# Designing a minibinder for a VCBS repeat-containing protein

The target is a VCBS repeat-containing protein from Rotaria socialis.

Target sequence: MFLNQTTYPTGNRTSSVAVVDVNNDNKPDIVVANHDSNTVSVLLNNGSGTFLTQTTYTTGSGPRSVAVVDVNSDTKPDIIVANYNSNNVGVLVNNGSGTFLTQSTYATGANPRAVAVVDVNSDNKLDIIVGNAGSNTVSVLLHC

Starting binder: SFKRMELNFGGSDGGDSDESVIRSVKSLRKELKKEGLDKFEKELAKKVKETPVEDYWDVIVKFLAKVFKAQQ

Computed backbone of the complex, before any changes:
């Protein structure tokens, strides 16, 4: 049995969602990719079963998939987004309070559709795996 | 800073994706000098073949991530 819904505004044509504590308050927050708005939304959990008004961050064109994980080993989950129409992934570094810096972008194959973050070569640095629908390839971005 | 590698999952020209996936996993294993990927070659090729187009890349990417995580 589920209670009635509560809805929260985000951007246009949401394409992916992640639920992760991004501000270290032990409450899972919501991160959403907004494909038609070229943004991601972050909705912070206020701890009462509700979320605060979204904060948006610019991405590349057509964000299609989002992962939220500490990619630079600073213990703060970062946002990794597949920019479907820009043929890159964006990395938005968490500045420590659940606010995010302007993305750094890294080239992929054509039309990245899916992204995951994992250590692929056992060097204790997280790497980015990207599924590219337009080129029918997988990009592996090895963290140097 | 990231170094990029590309794995080919078969051409849009109708090539046999099973063979391309196996070659790509072998290439990845060589490049990373990572043992154990060979046992997943056929399983991944099977998942590629069985996965609906709309879920294809999410399934492949999550499968690869799971394989690498299990080998930590």
């Amino acid at each position: 049995m589920f209670l009635n819904q509560t809805t929260y505004p985000t951007g246009n044509r949401t394409s992916s969602v992640a639920v992760v504590d991004v501000n270290n308050d032990n409450k899972p927050d919501i991160v959403v990719a907004n494909h038609d708005s070229n943004t991601v939304s972050v909705l912070l959990n206020n701890g009462s079963g509700t979320f605060l008004t979204q904060t948006t961050y610019t991405t590349g064109s057509g964000p299609r998939s989002v992962a939220v994980v500490d990619v630079n080993s600073d213990t703060k989950p970062d946002i990794i987004v597949a920019n479907y129409n820009s043929n890159n992934v964006g990395v938005l570094v968490n500045n420590g309070s659940g606010t995010f810096l302007t993305q750094s972008t890294y080239a992929t194959g054509a039309n990245p559709r899916a992204v995951a973050v994992v250590d692929v070569n056992s060097d204790n640095k997280l790497d980015i795996i990207v599924g590219n629908a337009g080129s029918n390839t997988v990009s592996v971005l090895l963290h140097c | 800073s990231f170094k990029r590698m590309e794995l080919n999952f078969g051409g849009s020209d109708g090539g046999d994706s099973d063979e391309s996936v196996i070659r790509s996993v072998k290439s990845l294993r060589k490049e990373l000098k990572k043992e154990g990927l060979d046992k997943f070659e056929k399983e991944l090729a099977k998942k590629v073949k069985e996965t609906p187009v709309e879920d294809y890349w999410d399934v492949i990417v999550k499968f690869l991530a799971k394989v690498f995580k299990a080998q930590q």

Every structure and binding effect described here is computed, and none is measured.

## The third helix and the opening strand

Trial 1 applies E54R, D58G and V61T to the starting design, our initial reference, and predicted binding is essentially unchanged. Binder position 54 keeps its backbone hydrogen bond to target R113, and position 58 stays marginal. T61 keeps valine's contacts with target A114, V115, A116 and I129 and adds a hydrogen bond to the G131 backbone. Gains and losses may cancel, and we keep the reference.

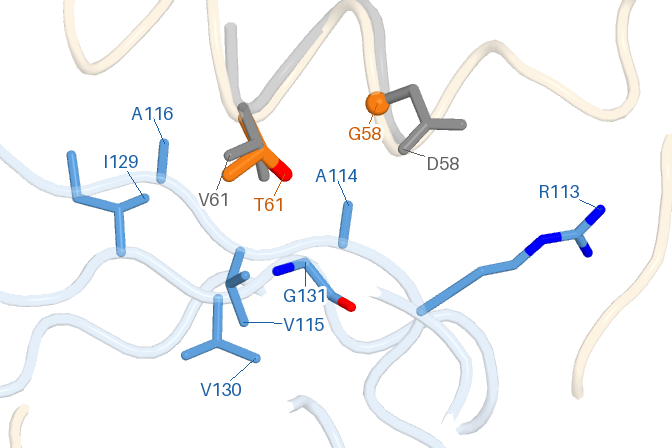
V61T and D58G near target A114, I129 and G131, with old side chains gray, new ones orange and target residues blue. Dashes in these pictures mark polar contacts in a single prediction; a bond that most other predictions lack is treated as absent in the text.

Trial 2 combines L7W, Y56M and W57E, and gives a far poorer predicted binder. No reliable binding arrangement emerges. In the reference, binder L7 rests against target V138 and V140, W57 spreads across G131 to A133 and N136 to V138, and Y56 has no lasting contact. Crowding the strand or trading that broad ring for a charge could each be responsible.

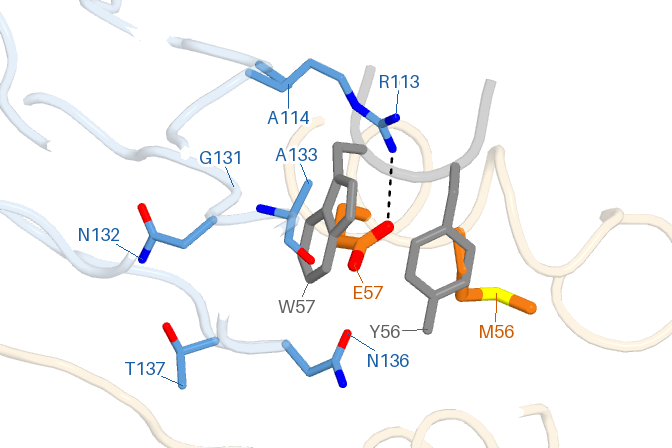
W57E and Y56M near target G131, N132, A133 and N136.

Trial 3 tests L7I alone, which is expected to make little difference. Isoleucine gives up leucine's side-chain contacts with target V138 and V140 but keeps the backbone hydrogen bond to V138. That pairing seems to matter more here than the exact side-chain fit. The reference stays.

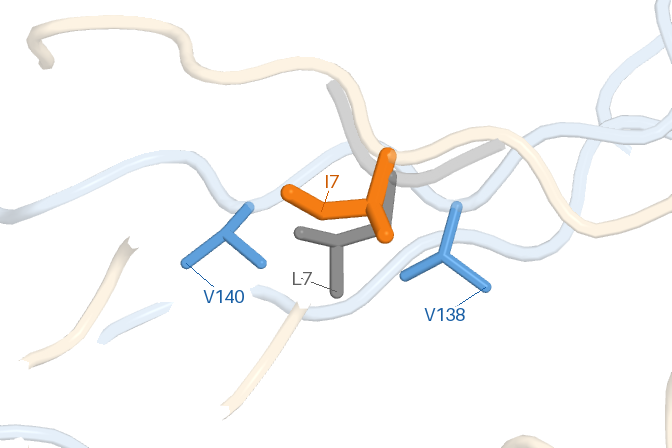
L7I beside target V138 and V140.

Trial 4 makes K3S, and the result is a better predicted binder. Both residues pair with target L142 through the backbone, so the contacts do not explain the gain. This becomes the reference.

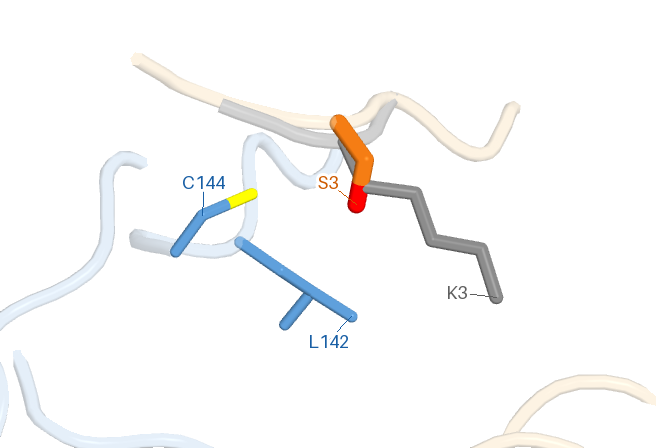
K3S beside target L142 and C144.

## The first helix and the strand pairing

In trial 5, L32V, E54I and Y56N together are expected to hurt badly. The binder no longer settles convincingly on the target. Its L32, in the first helix, had touched target V120, N121 and L142, whereas E54 only grazed R113 and Y56 grazed N136. Shortening the leucine is a plausible cause, though it is not isolated.

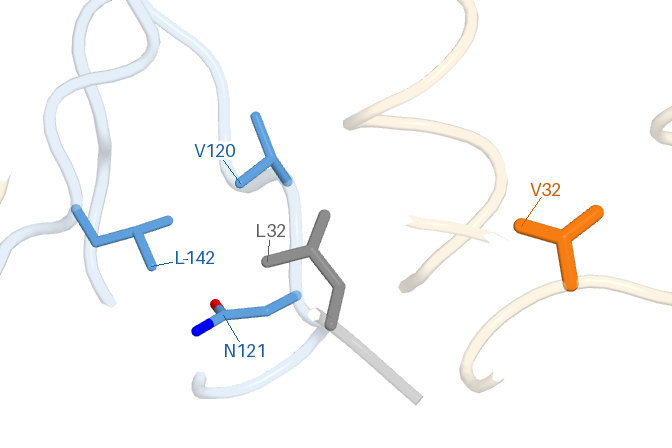
L32V, overlaid on the earlier pose, near target V120, N121 and L142.

Trial 6 brings E6D, L7I and S24A, which are expected to help. The shorter D6 still hydrogen-bonds to target S139 but drops glutamate's bonds to N132 and T137. I7 keeps the backbone pairing, and position 24 stays off the interface. Alanine may stabilize the first helix, but neither the contacts nor this grouping identifies the source of the gain. All three go forward.

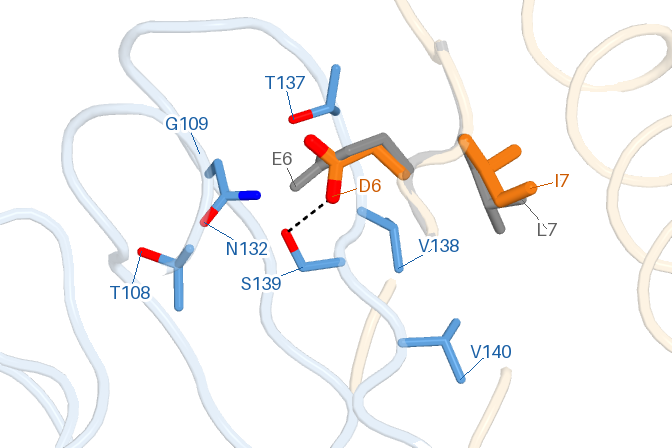
E6D and L7I along target T137, V138, S139 and V140.

Trial 7, with F2L, I7T and L32N, yields a much poorer predicted binder. Its placement on the target is uncertain. Binder F2 had lain among target Y106, I128, L141, L142 and H143, a largely hydrophobic patch suited to a ring. That ring goes just as positions 7 and 32 turn polar, so the blame cannot be assigned.

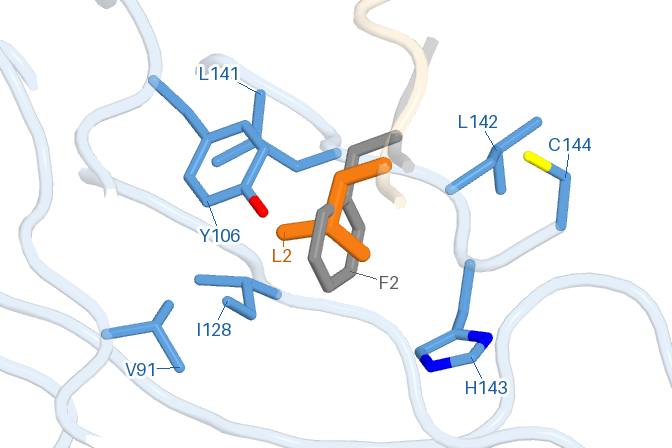
F2L among target Y106, I128, L141 and H143.

Trial 8 makes only L32H, and this is expected to hurt severely. Leucine touched target V120, while histidine finds no steady partner. Binder F9 gains contact with target N136, but that does not compensate.

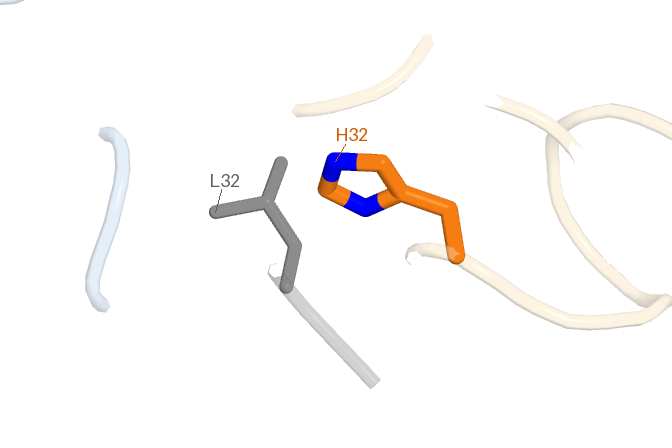
L32H, with the old binder overlaid on the new pose and no target residue close enough to draw.

Trial 9 tries L32E, also a far poorer predicted binder. The contact with target V120 disappears again. Although some contacts form elsewhere, binder M5 leaves target L142 and binder K34 loses its hydrogen bond to S122. These are large penalties for a residue with so little target contact, so L32 may also support the binder's own fold.

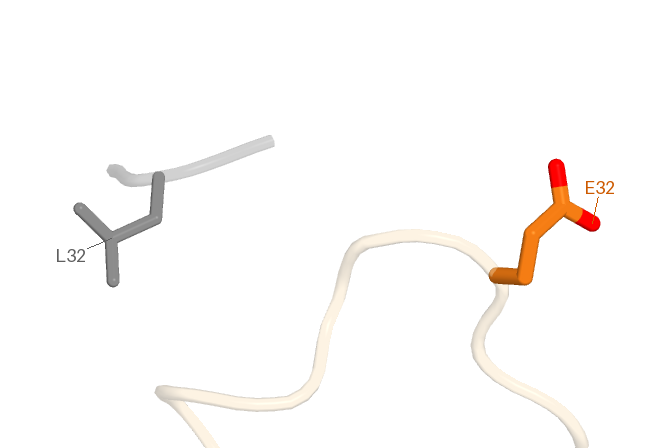
L32E, with the old binder overlaid on the new pose and no target residue within drawing range.

## The helix face and its neighbors

Trial 10 returns to V61T, now alone, and it is expected to help. Threonine is about valine's size and keeps the contacts with target A114, V115, A116 and I129. It also reaches V130 and hydrogen-bonds to the G131 backbone, which plausibly explains the gain, even as binder L32 loses touch with target V120. The tie in trial 1 may reflect the companion substitutions or the earlier background. T61 joins the reference.

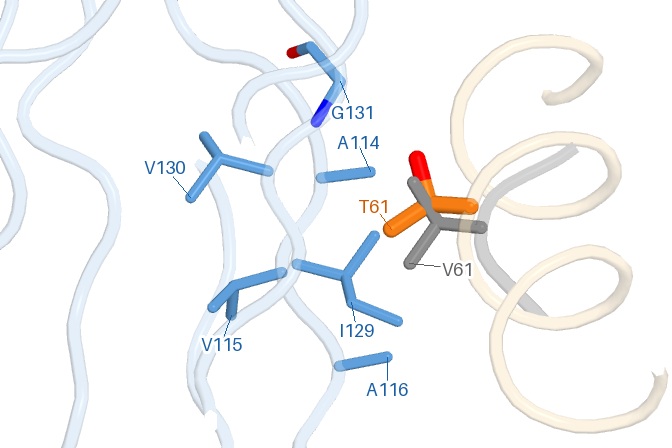
V61T among target A114, A116, I129, V130 and G131.

Trial 11 introduces F2S, D16F and L64Y, producing a far poorer predicted binder. No dependable complex is found. Serine cannot cover the patch around target Y106 and I128 as the ring did. Phenylalanine cannot reproduce binder D16's hydrogen bond to target Y84 or its salt bridge with R113, and tyrosine adds bulk where L64 met target V138. Any of these could matter.

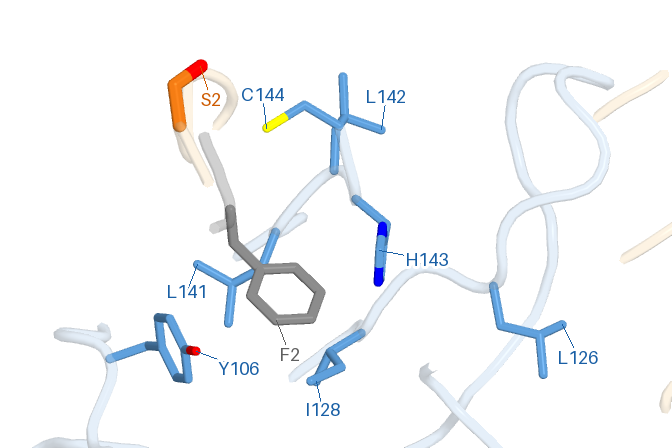
F2S near target Y106, I128, L141 and H143.

With M5R, trial 12 leaves predicted binding about level. Arginine loses methionine's side-chain contact with target V140 but preserves the backbone pairing, which appears to be this position's main job. We keep M5.

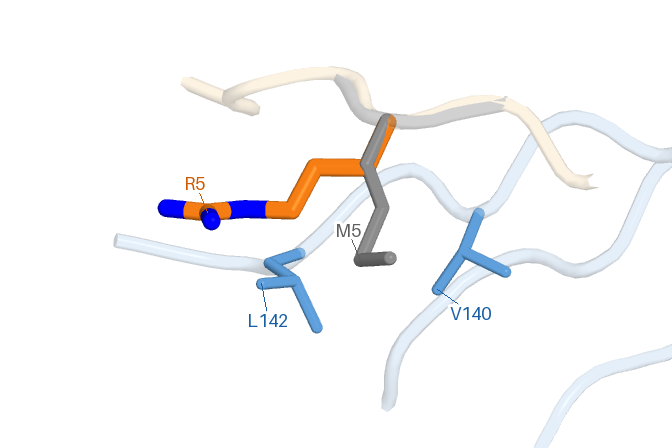
M5R beside target V140 and L142.

Trial 13 groups S1F, D58E and T61I, and is expected to hurt. Binder position 1 still pairs with target C144, and E58 gains a hydrogen bond to target S65. I61 touches more of the target but cannot hydrogen-bond to G131, and binder D16 loses its salt bridge with R113. Those polar losses may outweigh the added packing. The set is dropped.

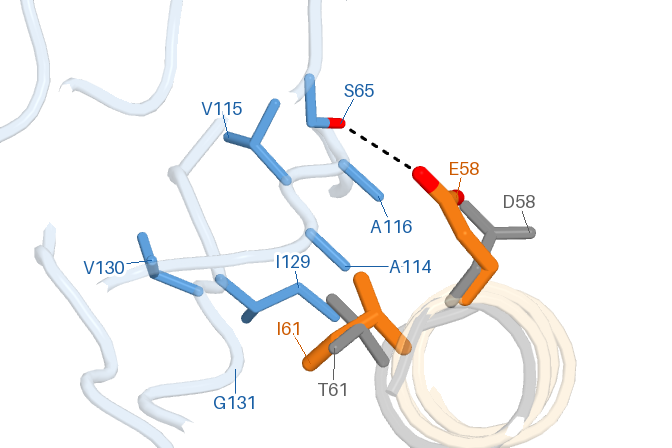
T61I and D58E near target S65, A114, I129 and G131.

Trial 14 takes M5Q, F68L and Q72R, and the design is a much poorer predicted binder. Q5 keeps its backbone pairing with target V140. Binder F68 had spanned target V120, I129 and V140, while leucine reaches only V120. R72 moves to target N121, giving up glutamine's hydrogen bond to the D119 backbone. Since position 5 tolerated arginine, the two substitutions at the far end are the likelier causes.

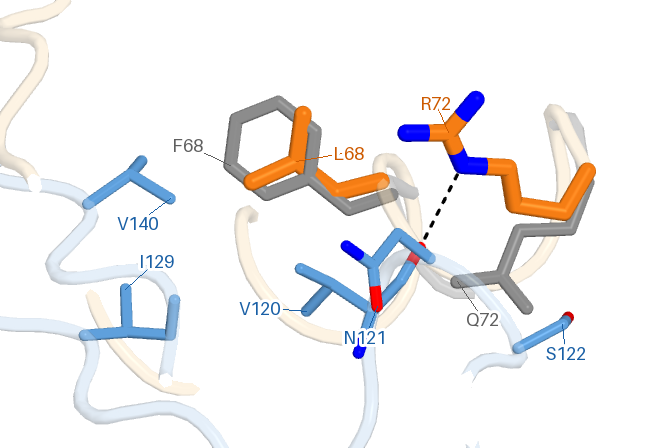
Q72R and F68L near target V120, N121, I129 and V140, with the old binder overlaid on the new pose.

## Along the strand and across the helix

In trial 15, S3H, I7V and F9M are expected to hurt greatly. All three keep their backbone bonds. H3 adds contact with target C144, and M9 covers N136 to V138 as phenylalanine did. V7 loses the side-chain contact that I7 makes with target V138 in this reference, and binder N8 leaves T137. Such modest differences do not explain so large a drop.

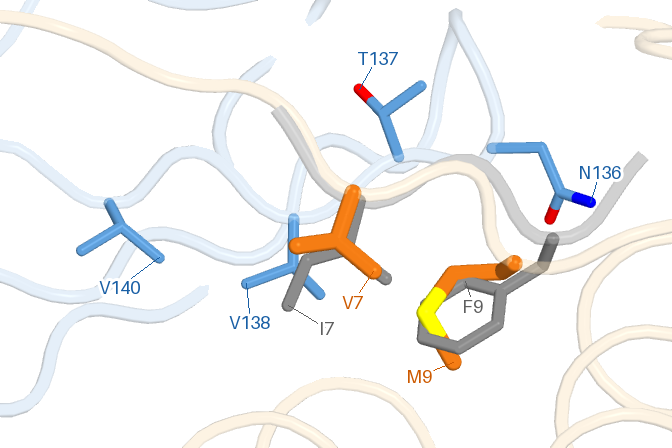
F9M and I7V along target N136, T137, V138 and V140.

Trial 16 makes R4M, a poorer predicted binder. Arginine lies against target A107, T108 and L141 and hydrogen-bonds to the T108 backbone, whereas methionine only brushes V140. This site seems to need both a long side chain and a polar tip, so R4 stays.

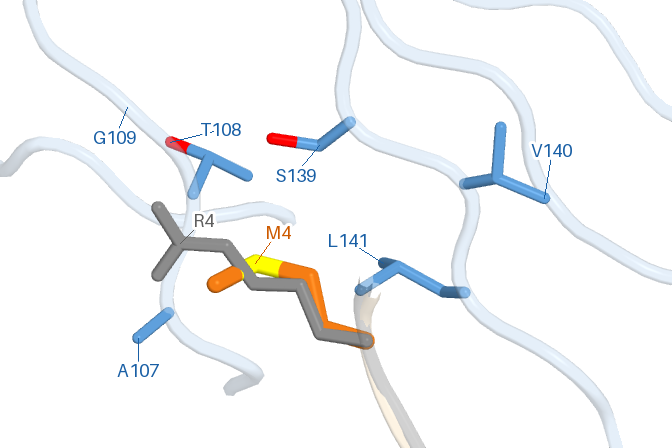
R4M near target A107, T108, V140 and L141.

Trial 17 tests T61W, which is expected to hurt heavily. The prediction offers no trustworthy placement. Threonine sits closely against target A114 to A116, I129 and V130, and a site that accommodates valine and threonine probably has no room for a double ring.

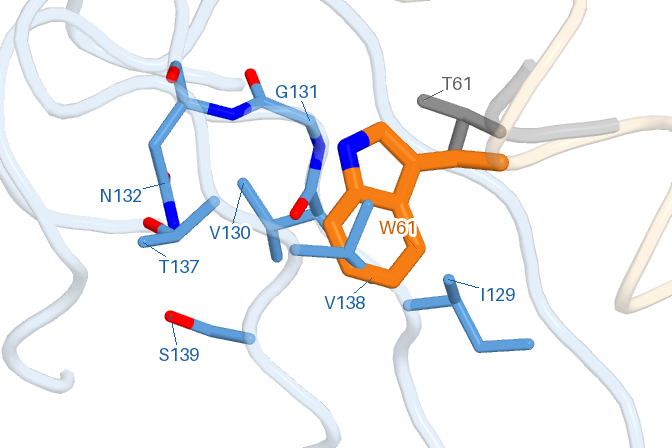
T61W, overlaid on the earlier pose, near target I129, V130, G131 and V138.

Trial 18 combines F2Y, F9L and F63T, and gives a better predicted binder. Y2 keeps the ring's contacts with target Y106, I128 and L141 to H143. L9 gives up phenylalanine's packing but keeps the pairing with target N136 and adds another backbone hydrogen bond to it. Position 63 has no steady target contact either way. We cannot credit any one substitution, and all three enter the reference.

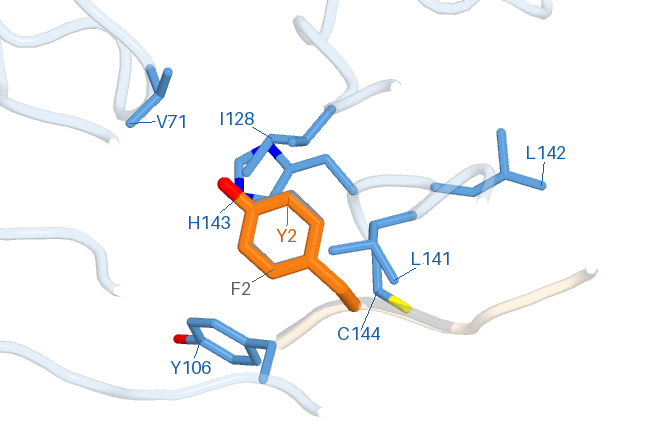
F2Y among target Y106, I128, L141, L142 and H143.

Trial 19 applies G10S, G14S and F68Y, which are expected to hurt sharply. No well-defined complex results. Binder G10 only skimmed target N136 and G14 had no steady contact, but glycines may permit loop shapes that serine disfavors. Tyrosine also brings a hydroxyl to the hydrophobic patch of target V120, I129 and V140. Either explanation is possible, and the reference stands.

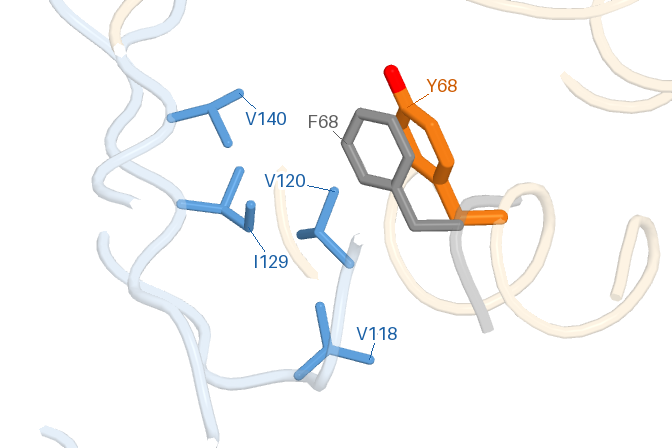
F68Y, overlaid on the earlier pose, near target V118, V120, I129 and V140.

## The whole interface

The best design comes from trial 18 and carries F2Y, K3S, E6D, L7I, F9L, S24A, V61T and F63T. It is a far better predicted binder than the start, with a confidently modelled interface.

Final binder: SYSRMDINLGGSDGGDSDESVIRAVKSLRKELKKEGLDKFEKELAKKVKETPVEDYWDVITKTLAKVFKAQQ

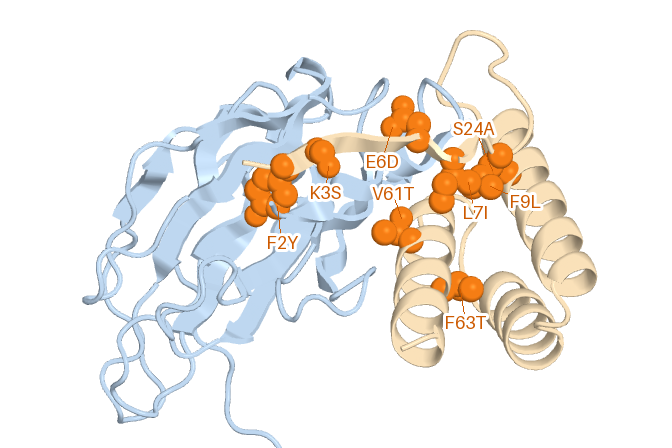
The final complex, with the target pale blue, the binder pale orange and side chains that differ from the start as orange spheres.

The predictions favor a binder that pairs its backbone with the target's strand, using positions 1, 3, 5, 7 and 9 to meet target C144, L142, V140, V138 and N136. Along that strand, they favor an aromatic ring at 2, serine over lysine at 3, arginine at 4 and an acidic side chain at 6 for target S139. Position 7 accepts leucine or isoleucine.

On the third helix, they favor a small residue at 61, preferably threonine, although its hydrogen bond to target G131 is not evident in the final model. Binder W57 and F68 provide broad ring contacts, D16 pairs with target R113, and Q72 bonds to the D119 backbone. These four look worth keeping, though none is tested alone.

The clearest things to avoid, by these predictions, are a polar or charged replacement for L32, great bulk at 61 and a purely hydrophobic substitute for R4.